Nanobody design against an ArsR family regulator

The target was an ArsR family transcriptional regulator from Nitrososphaerota, possibly a single domain of it. The site spanned helices and strands, including a largely hydrophobic stretch near the C-terminus.

Target sequence: MIITTQALKKAILAALADEDMTKILNAVMVISKSVNSIMREQNIPYTTAYRKIKWLLKQGLLVVDRIEITPDGKKSSLVHATLQSIAVKYEQDGMIIVEAEENLNALKKVMKKFLSME

Starting nanobody: QLQLVESGGGLVQAGGSMRLSCAASGTIDVNVMGWHRQAPGKQRELVARITVLLTYYDDSVKGRFTISRDNTKNTVYLQMNSLKVEDTAVYYCAALAQDFAAGSDAKLYWGQGTQVTVSS

The two are predicted to dock like this:
Amino acid sequence: MIITTQALKKAILAALADEDMTKILNAVMVISKSVNSIMREQNIPYTTAYRKIKWLLKQGLLVVDRIEITPDGKKSSLVHATLQSIAVKYEQDGMIIVEAEENLNALKKVMKKFLSME
Amino acid sequence: QLQLVESGGGLVQAGGSMRLSCAASGTIDVNVMGWHRQAPGKQRELVARITVLLTYYDDSVKGRFTISRDNTKNTVYLQMNSLKVEDTAVYYCAALAQDFAAGSDAKLYWGQGTQVTVSS
Repeated sequence: MIITTQALKKAILAALADEDMTKILNAVMVISKSVNSIMREQNIPYTTAYRKIKWLLKQGLLVVDRIEITPDGKKSSLVHATLQSIAVKYEQDGMIIVEAEENLNALKKVMKKFLSME
Repeated sequence: QLQLVESGGGLVQAGGSMRLSCAASGTIDVNVMGWHRQAPGKQRELVARITVLLTYYDDSVKGRFTISRDNTKNTVYLQMNSLKVEDTAVYYCAALAQDFAAGSDAKLYWGQGTQVTVSS
């Protein structure tokens, strides 16, 4: 699917240009993970990982999949990437085309909840 | 802690157009936004919703209604063209959202509803 929304296209390009953001997105493409898991696996400082995850959530490039209770009794959000593939094309006329596929597994629960009746 | 503020609605003649808006206010992350409607004597039904990329429309509104989203304002719009009498309903904004910092599960939030009346 070609990305036609300029704000989303800009957000995708910015994320791909950021080494930490690409590590975060790759880490949670197949399964959802907590900030702490991403931080340890990708060797990203906690404050940096938290800030970039919040930005990615705001842009719609991440979604919270579920909540886990850590061994110390605290709640931890697990995040999932909303896109599973991204292709960028630079055309002869200088146009940048961004193509992406939605990660339907990540969005399945979200869709079921949205369709629920009271 | 999410509030949905709907605007638009009212009376319009068949064949006319109307635009609904819904702004989400709060500090929580919004995953899906959309519109449901409830006609008198009927159950509430999904009209349209939007995620990151994908729009969905009920078959009864395809080609006439357009949903769009401004993520920077957490606002969803429903442009309704070629309105029919059977489009008469209360239209409810809906959002599936969660608070990442608080570690809460996603919850479905509803607006107050706005009446759309299409007269022949």

All structures and outcomes here were computed predictions, untested by experiment. Residues are numbered sequentially along each chain, without an antibody scheme. Each variant was made from the best design so far, the incumbent.

The p.Ser104Trp variant's predicted hold on the target was looser than the starting design's. In CDR3, Ser104 had only grazed the target's Ile67. With tryptophan the complex could not be placed reliably, so no contacts explained the loss.

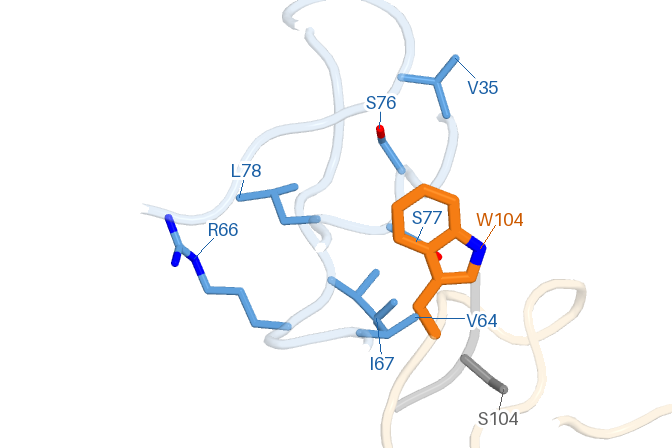
The p.Ser104Trp swap overlaid on the earlier pose near target Ile67 and Ser77, with the old side chain gray, the new orange and target residues blue. Here and below, any dashes link polar atoms that lie close in one sampled model; the text goes by what most predictions agree on, which may be fewer bonds.

Predicted affinity after p.Asn31Gln/p.Thr51Ile stood above the incumbent's, and both swaps were kept. In CDR1, Asn31 had rested on target Val63, whereas the longer glutamine hydrogen-bonded to the Val64 backbone and reached Val110. In CDR2, position 51 traded a hydrogen bond to target Glu102 and contact with Met111 for hydrophobic packing on Leu107. Neither swap could be credited alone.

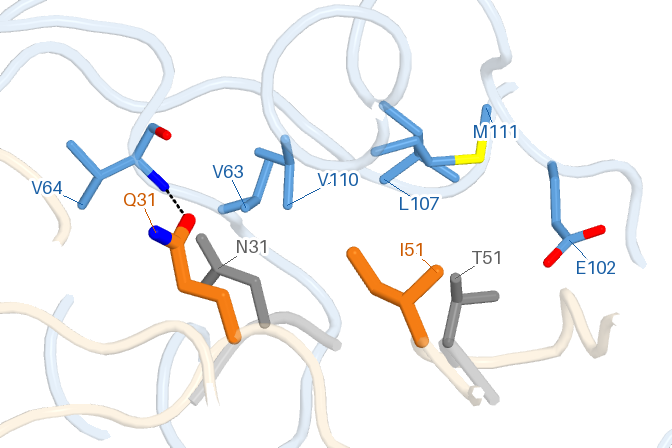
The p.Asn31Gln/p.Thr51Ile swaps with target Val63, Val64, Glu102 and Leu107.

Introduced into the incumbent, p.Val32Thr/p.Gly103Ala did not appreciably alter modelled binding and was set aside. Thr32 kept valine's contact with target Phe114 and added Val110. Ala103 settled against target Ile67, Lys75 and Ser76, where glycine had made little contact, yet the extra packing brought no net gain.

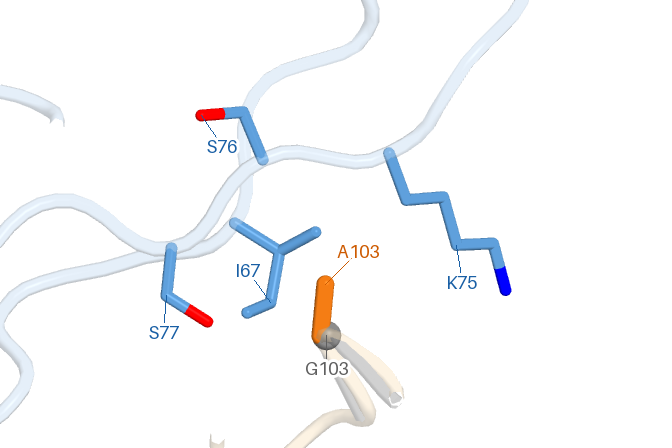
The p.Gly103Ala swap with target Ile67, Lys75, Ser76 and Ser77.

The predicted binding outlook for p.Leu54Lys was neutral, so leucine stayed. The lysine preserved the backbone hydrogen bond to target Glu102 but gave up packing on Glu102 and Met111, which apparently counted for little in this design.

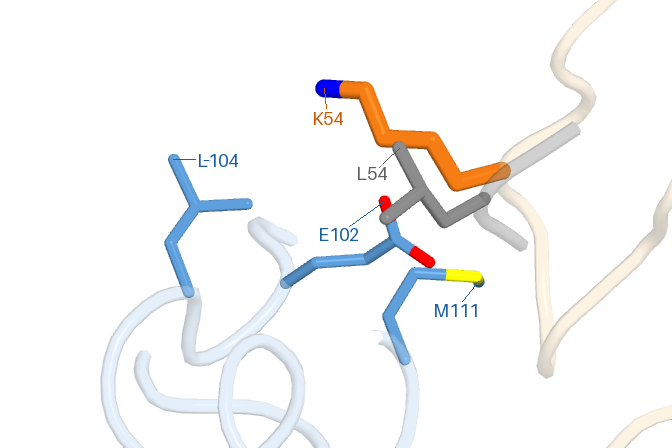
The p.Leu54Lys swap with target Glu102, Leu104 and Met111.

The p.Val52Leu variant outperformed the incumbent in computed binding and replaced it. Leucine retained valine's contacts with target Leu8, Gly60 and Thr82 and extended to Glu102 and Leu107, plausibly filling the space better in this pose. Nearby, the binder's Leu54 now lay against target Leu104, Leu107, Lys108 and Met111.

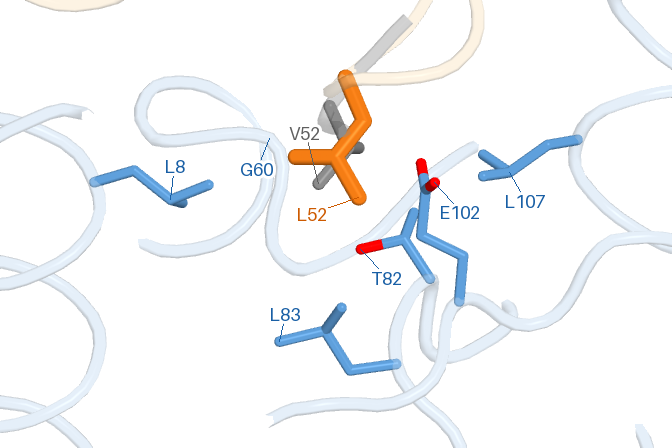
The p.Val52Leu swap with target Leu8, Gly60, Thr82 and Leu107.

With p.Leu54Ser, the predicted hold was far looser than the incumbent's. Serine kept the backbone bond to target Glu102 but lost all of leucine's packing. Since lysine had been tolerated, side-chain length may have mattered, although that earlier design had different contacts here.

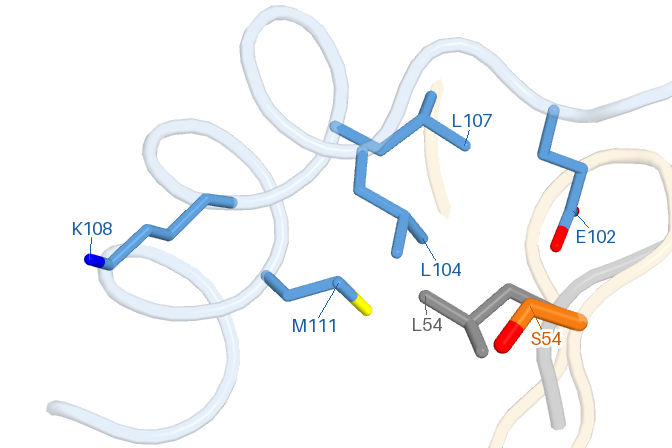
The p.Leu54Ser swap with target Leu104, Leu107, Lys108 and Met111.

Expected affinity after p.Asp29Ser stood about level with the incumbent's, and aspartate remained. Asp29 in CDR1 had formed a salt bridge with target Lys54 and leaned on Leu57, while serine merely brushed Leu57. The charge pair seemed dispensable, as surface salt bridges often are.

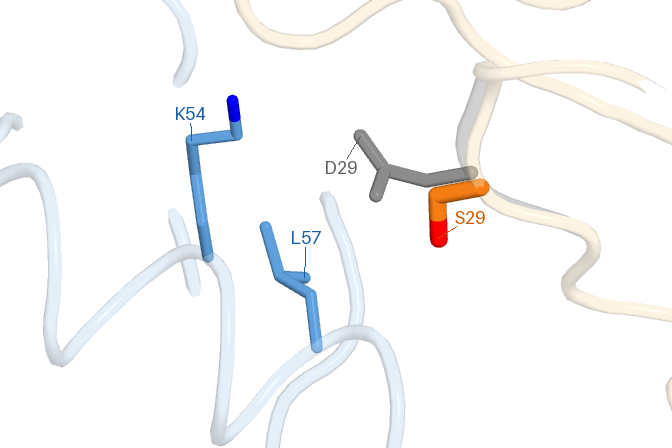
The p.Asp29Ser swap with target Lys54 and Leu57.

Placed in the incumbent, p.Val32Tyr/p.Arg49Val impaired predicted binding. Tyr32 kept valine's contacts and hydrogen-bonded to the target's Gly60 backbone, while Val49 held target Met111 and Phe114 but lost Leu115. The binder's Gln31 also exchanged its bond to target Val64 for others to Leu57 and Leu62. That rearrangement may have been costly, but the swaps were not separated.

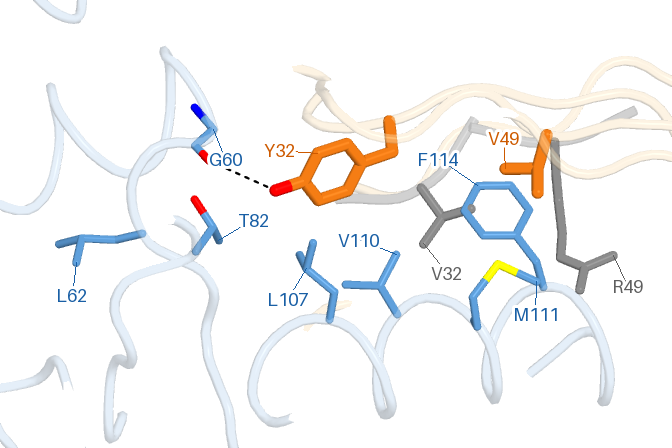
The p.Val32Tyr/p.Arg49Val swaps with target Gly60, Val110, Met111 and Phe114.

For p.Leu53Lys, the computed binding outlook was strongly negative. Like leucine, lysine touched target Met1 and Leu8 and made a backbone bond to Glu102, and it even added a hydrogen bond to Thr5. The contacts did not explain so large a loss, though placing a charge beside hydrophobic side chains might.

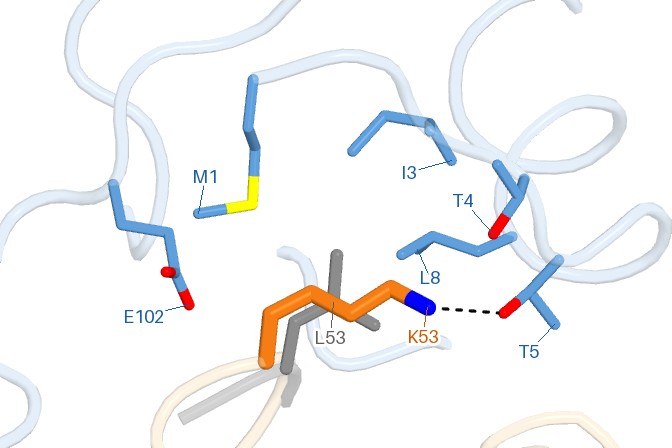
The p.Leu53Lys swap with target Met1, Thr5, Leu8 and Glu102.

The p.Leu52Arg variant's modelled binding fell far short of the incumbent's. Arginine abandoned target Leu8, Thr82, Glu102 and Leu107, lying instead along Gln59 and Gly60 and bonding to the Leu57 backbone. The space leucine had occupied probably could not accommodate a long, charged side chain.

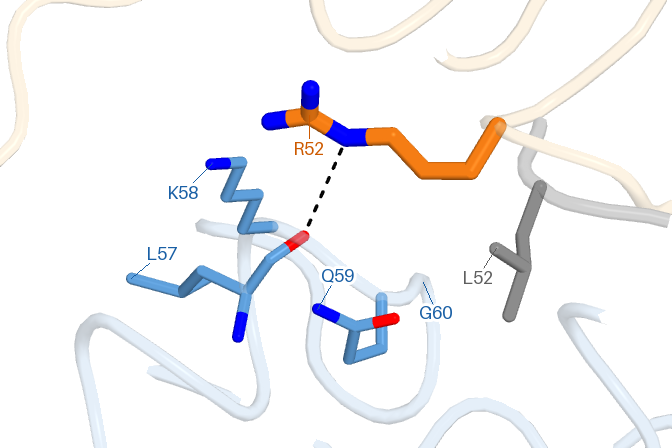
The p.Leu52Arg swap near target Leu57 through Gly60, with the old binder overlaid on the new pose.

Judged against the incumbent, p.Leu54Ile gave a looser predicted hold. Isoleucine still met target Leu104 and Leu107 but lost Lys108, Met111 and the backbone bond to Glu102. Hydrophobicity alone seemed insufficient, perhaps because branching next to the backbone changed the fit.

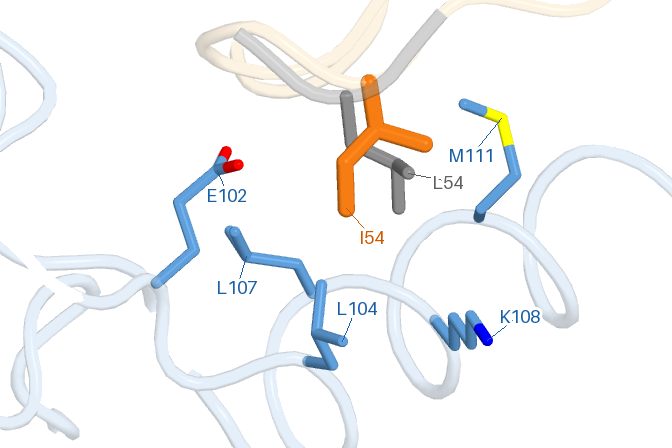
The p.Leu54Ile swap with target Glu102, Leu104, Leu107 and Met111.

Computed affinity after p.Gln31Val stood far below the incumbent's. Valine maintained contact with target Val63 and Val110 but had no amide to bond with the Val64 backbone. This suggested that glutamine's reach and polar tip were what mattered.

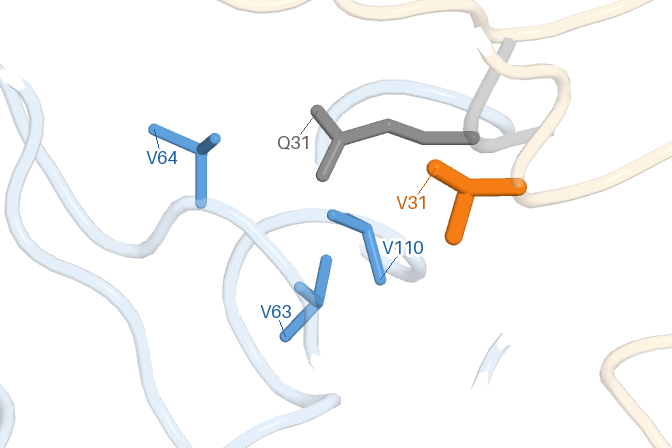
The p.Gln31Val swap with target Val63, Val64 and Val110.

Swapped into the incumbent, p.Arg49Trp/p.Gly103Glu left predicted binding about the same and was not kept. Trp49 retained target Met111 but lost arginine's contacts with Phe114 and Leu115. Glu103, unlike glycine, packed against target Lys75 and Ser76 and hydrogen-bonded to Ser77. A loss and a gain may have cancelled, or neither mattered much.

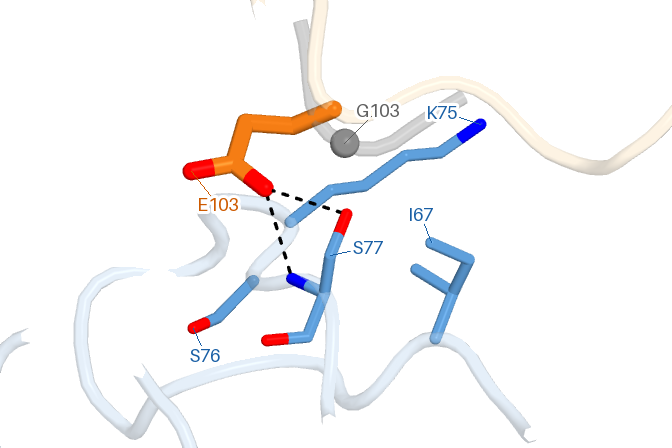
The p.Gly103Glu swap with target Lys75, Ser76 and Ser77.

The modelled binding outlook for p.Val32Thr alone was strongly negative. Valine had touched target Val110 and Phe114, and threonine kept only Phe114. A hydroxyl may have suited this greasy patch poorly, but context evidently counted: the earlier, neutral Thr32 variant, which also carried Val52 and Ala103, had reached both target residues.

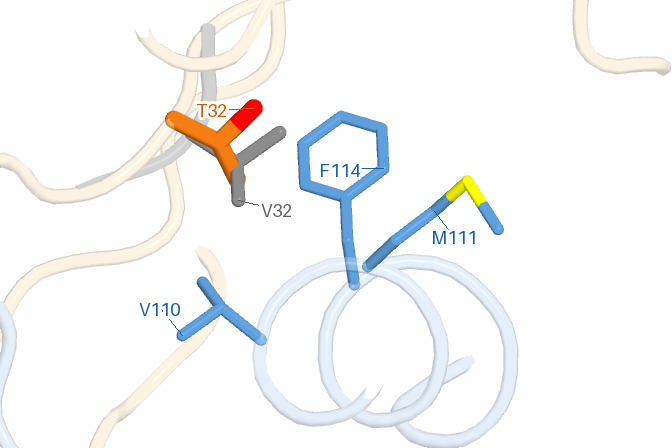
The p.Val32Thr swap with target Val110, Met111 and Phe114.

The p.Gln31Leu/p.Val32Tyr variant underperformed the incumbent in predicted binding by a wide margin. No reliable pose emerged, so its contacts were unknown. Leucine could not have reproduced glutamine's hydrogen bond to target Val64, and tyrosine added bulk where valine had met Val110 and Phe114, so either might have contributed.

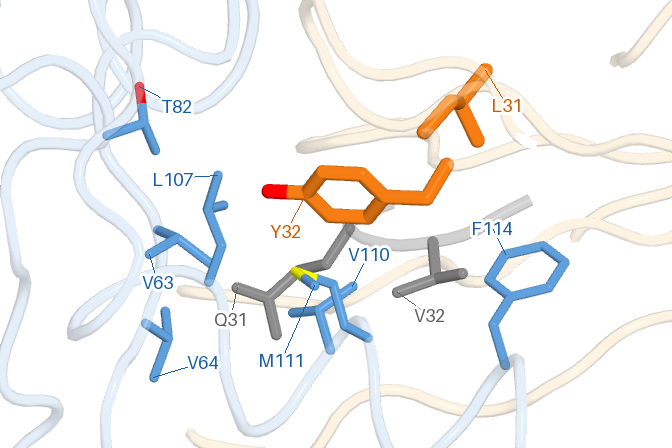
The p.Gln31Leu/p.Val32Tyr swaps with target Val64, Val110 and Phe114.

With p.Gly34Lys/p.Ala94Leu, the expected hold was looser than the incumbent's. Lys34 lay on target Phe114, which glycine had hardly reached, and formed a salt bridge with Glu118. Leu94, however, nearly lost alanine's contact with Phe114, and the binder's His36 and Arg49 came away from that ring too. The larger side chains together probably crowded its seat.

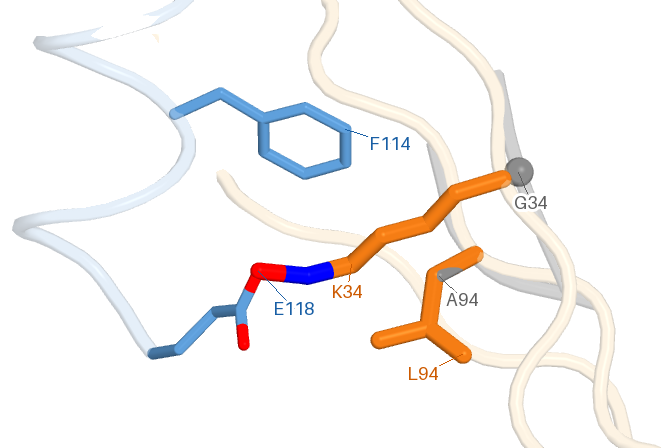
The p.Gly34Lys/p.Ala94Leu swaps with target Phe114 and Glu118.

Predicted affinity after p.Leu52Gly stood above the incumbent's, and glycine was carried forward. Leucine's packing on target Leu8, Thr82, Glu102 and Leu107 vanished, and glycine only skimmed Leu57 through Gly60. The pose shifted, bringing the binder's framework Arg44 onto target Met117 and framework Leu46 onto target Phe114 and Leu115. Leucine had apparently served the old pose, whereas removing the side chain may have allowed a better one.

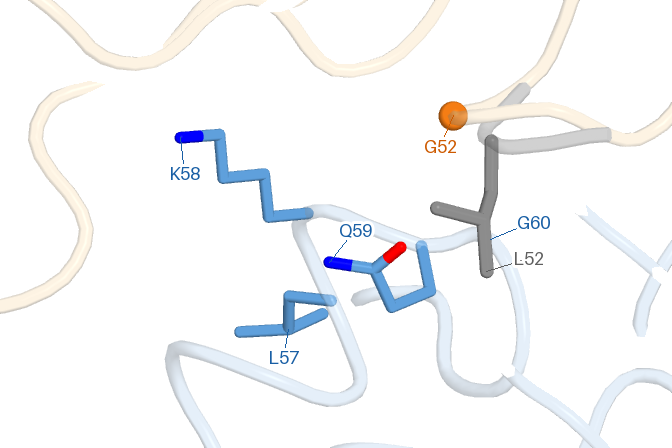
The p.Leu52Gly swap near target Leu57 through Gly60, with the old binder overlaid on the new pose.

Introduced into this incumbent, p.Gly52Phe severely impaired computed binding. The ring reached target Leu8, Gly60, Leu61, Thr82 and Leu83, but the framework contacts from Arg44 to target Met117 and from Leu46 to target Phe114 disappeared. Local packing seemed to have come at the expense of the overall fit.

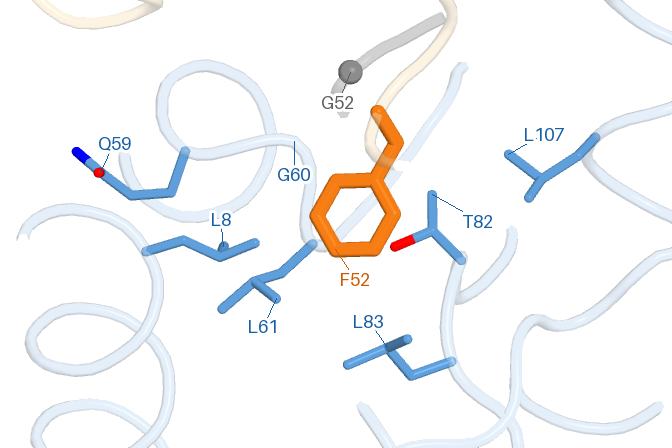
The p.Gly52Phe swap near target Leu8, Leu61 and Leu83, with the old binder overlaid on the new pose.

The best design overall was p.Asn31Gln/p.Thr51Ile/p.Val52Gly, which had a confidently modelled interface and was predicted to bind far better than the start.

Final nanobody: QLQLVESGGGLVQAGGSMRLSCAASGTIDVQVMGWHRQAPGKQRELVARIIGLLTYYDDSVKGRFTISRDNTKNTVYLQMNSLKVEDTAVYYCAALAQDFAAGSDAKLYWGQGTQVTVSS

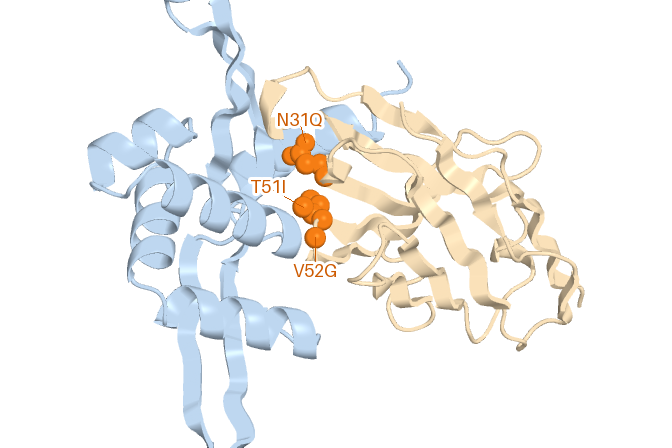
The final complex, with the target pale blue, the binder pale orange and side chains differing from the start as orange spheres.

The predictions favored a binder that cradled the target's Phe114 with Val32, His36, Leu46, Arg49, Ala94 and Leu108, without extra bulk around the ring. The binder's aromatic Phe100, never varied, covered a second patch around target Val35, Tyr50, Leu57 and Val79. Glutamine was preferred at binder position 31, where it could bond to the target's Val64 backbone. Ile51 arrived with it and was never tested alone.

Elsewhere in CDR2, the predictions favored glycine at 52, an uncharged leucine at 53 and a side chain with leucine's reach at 54, although the latter two were tested only before the pose shifted. They disfavored arginine or phenylalanine at 52, lysine at 53, serine or isoleucine at 54 and valine at 31, and no variant replacing Val32 improved on it. Extra contacts, hydrogen bonds or salt bridges were not enough by themselves to improve predicted binding.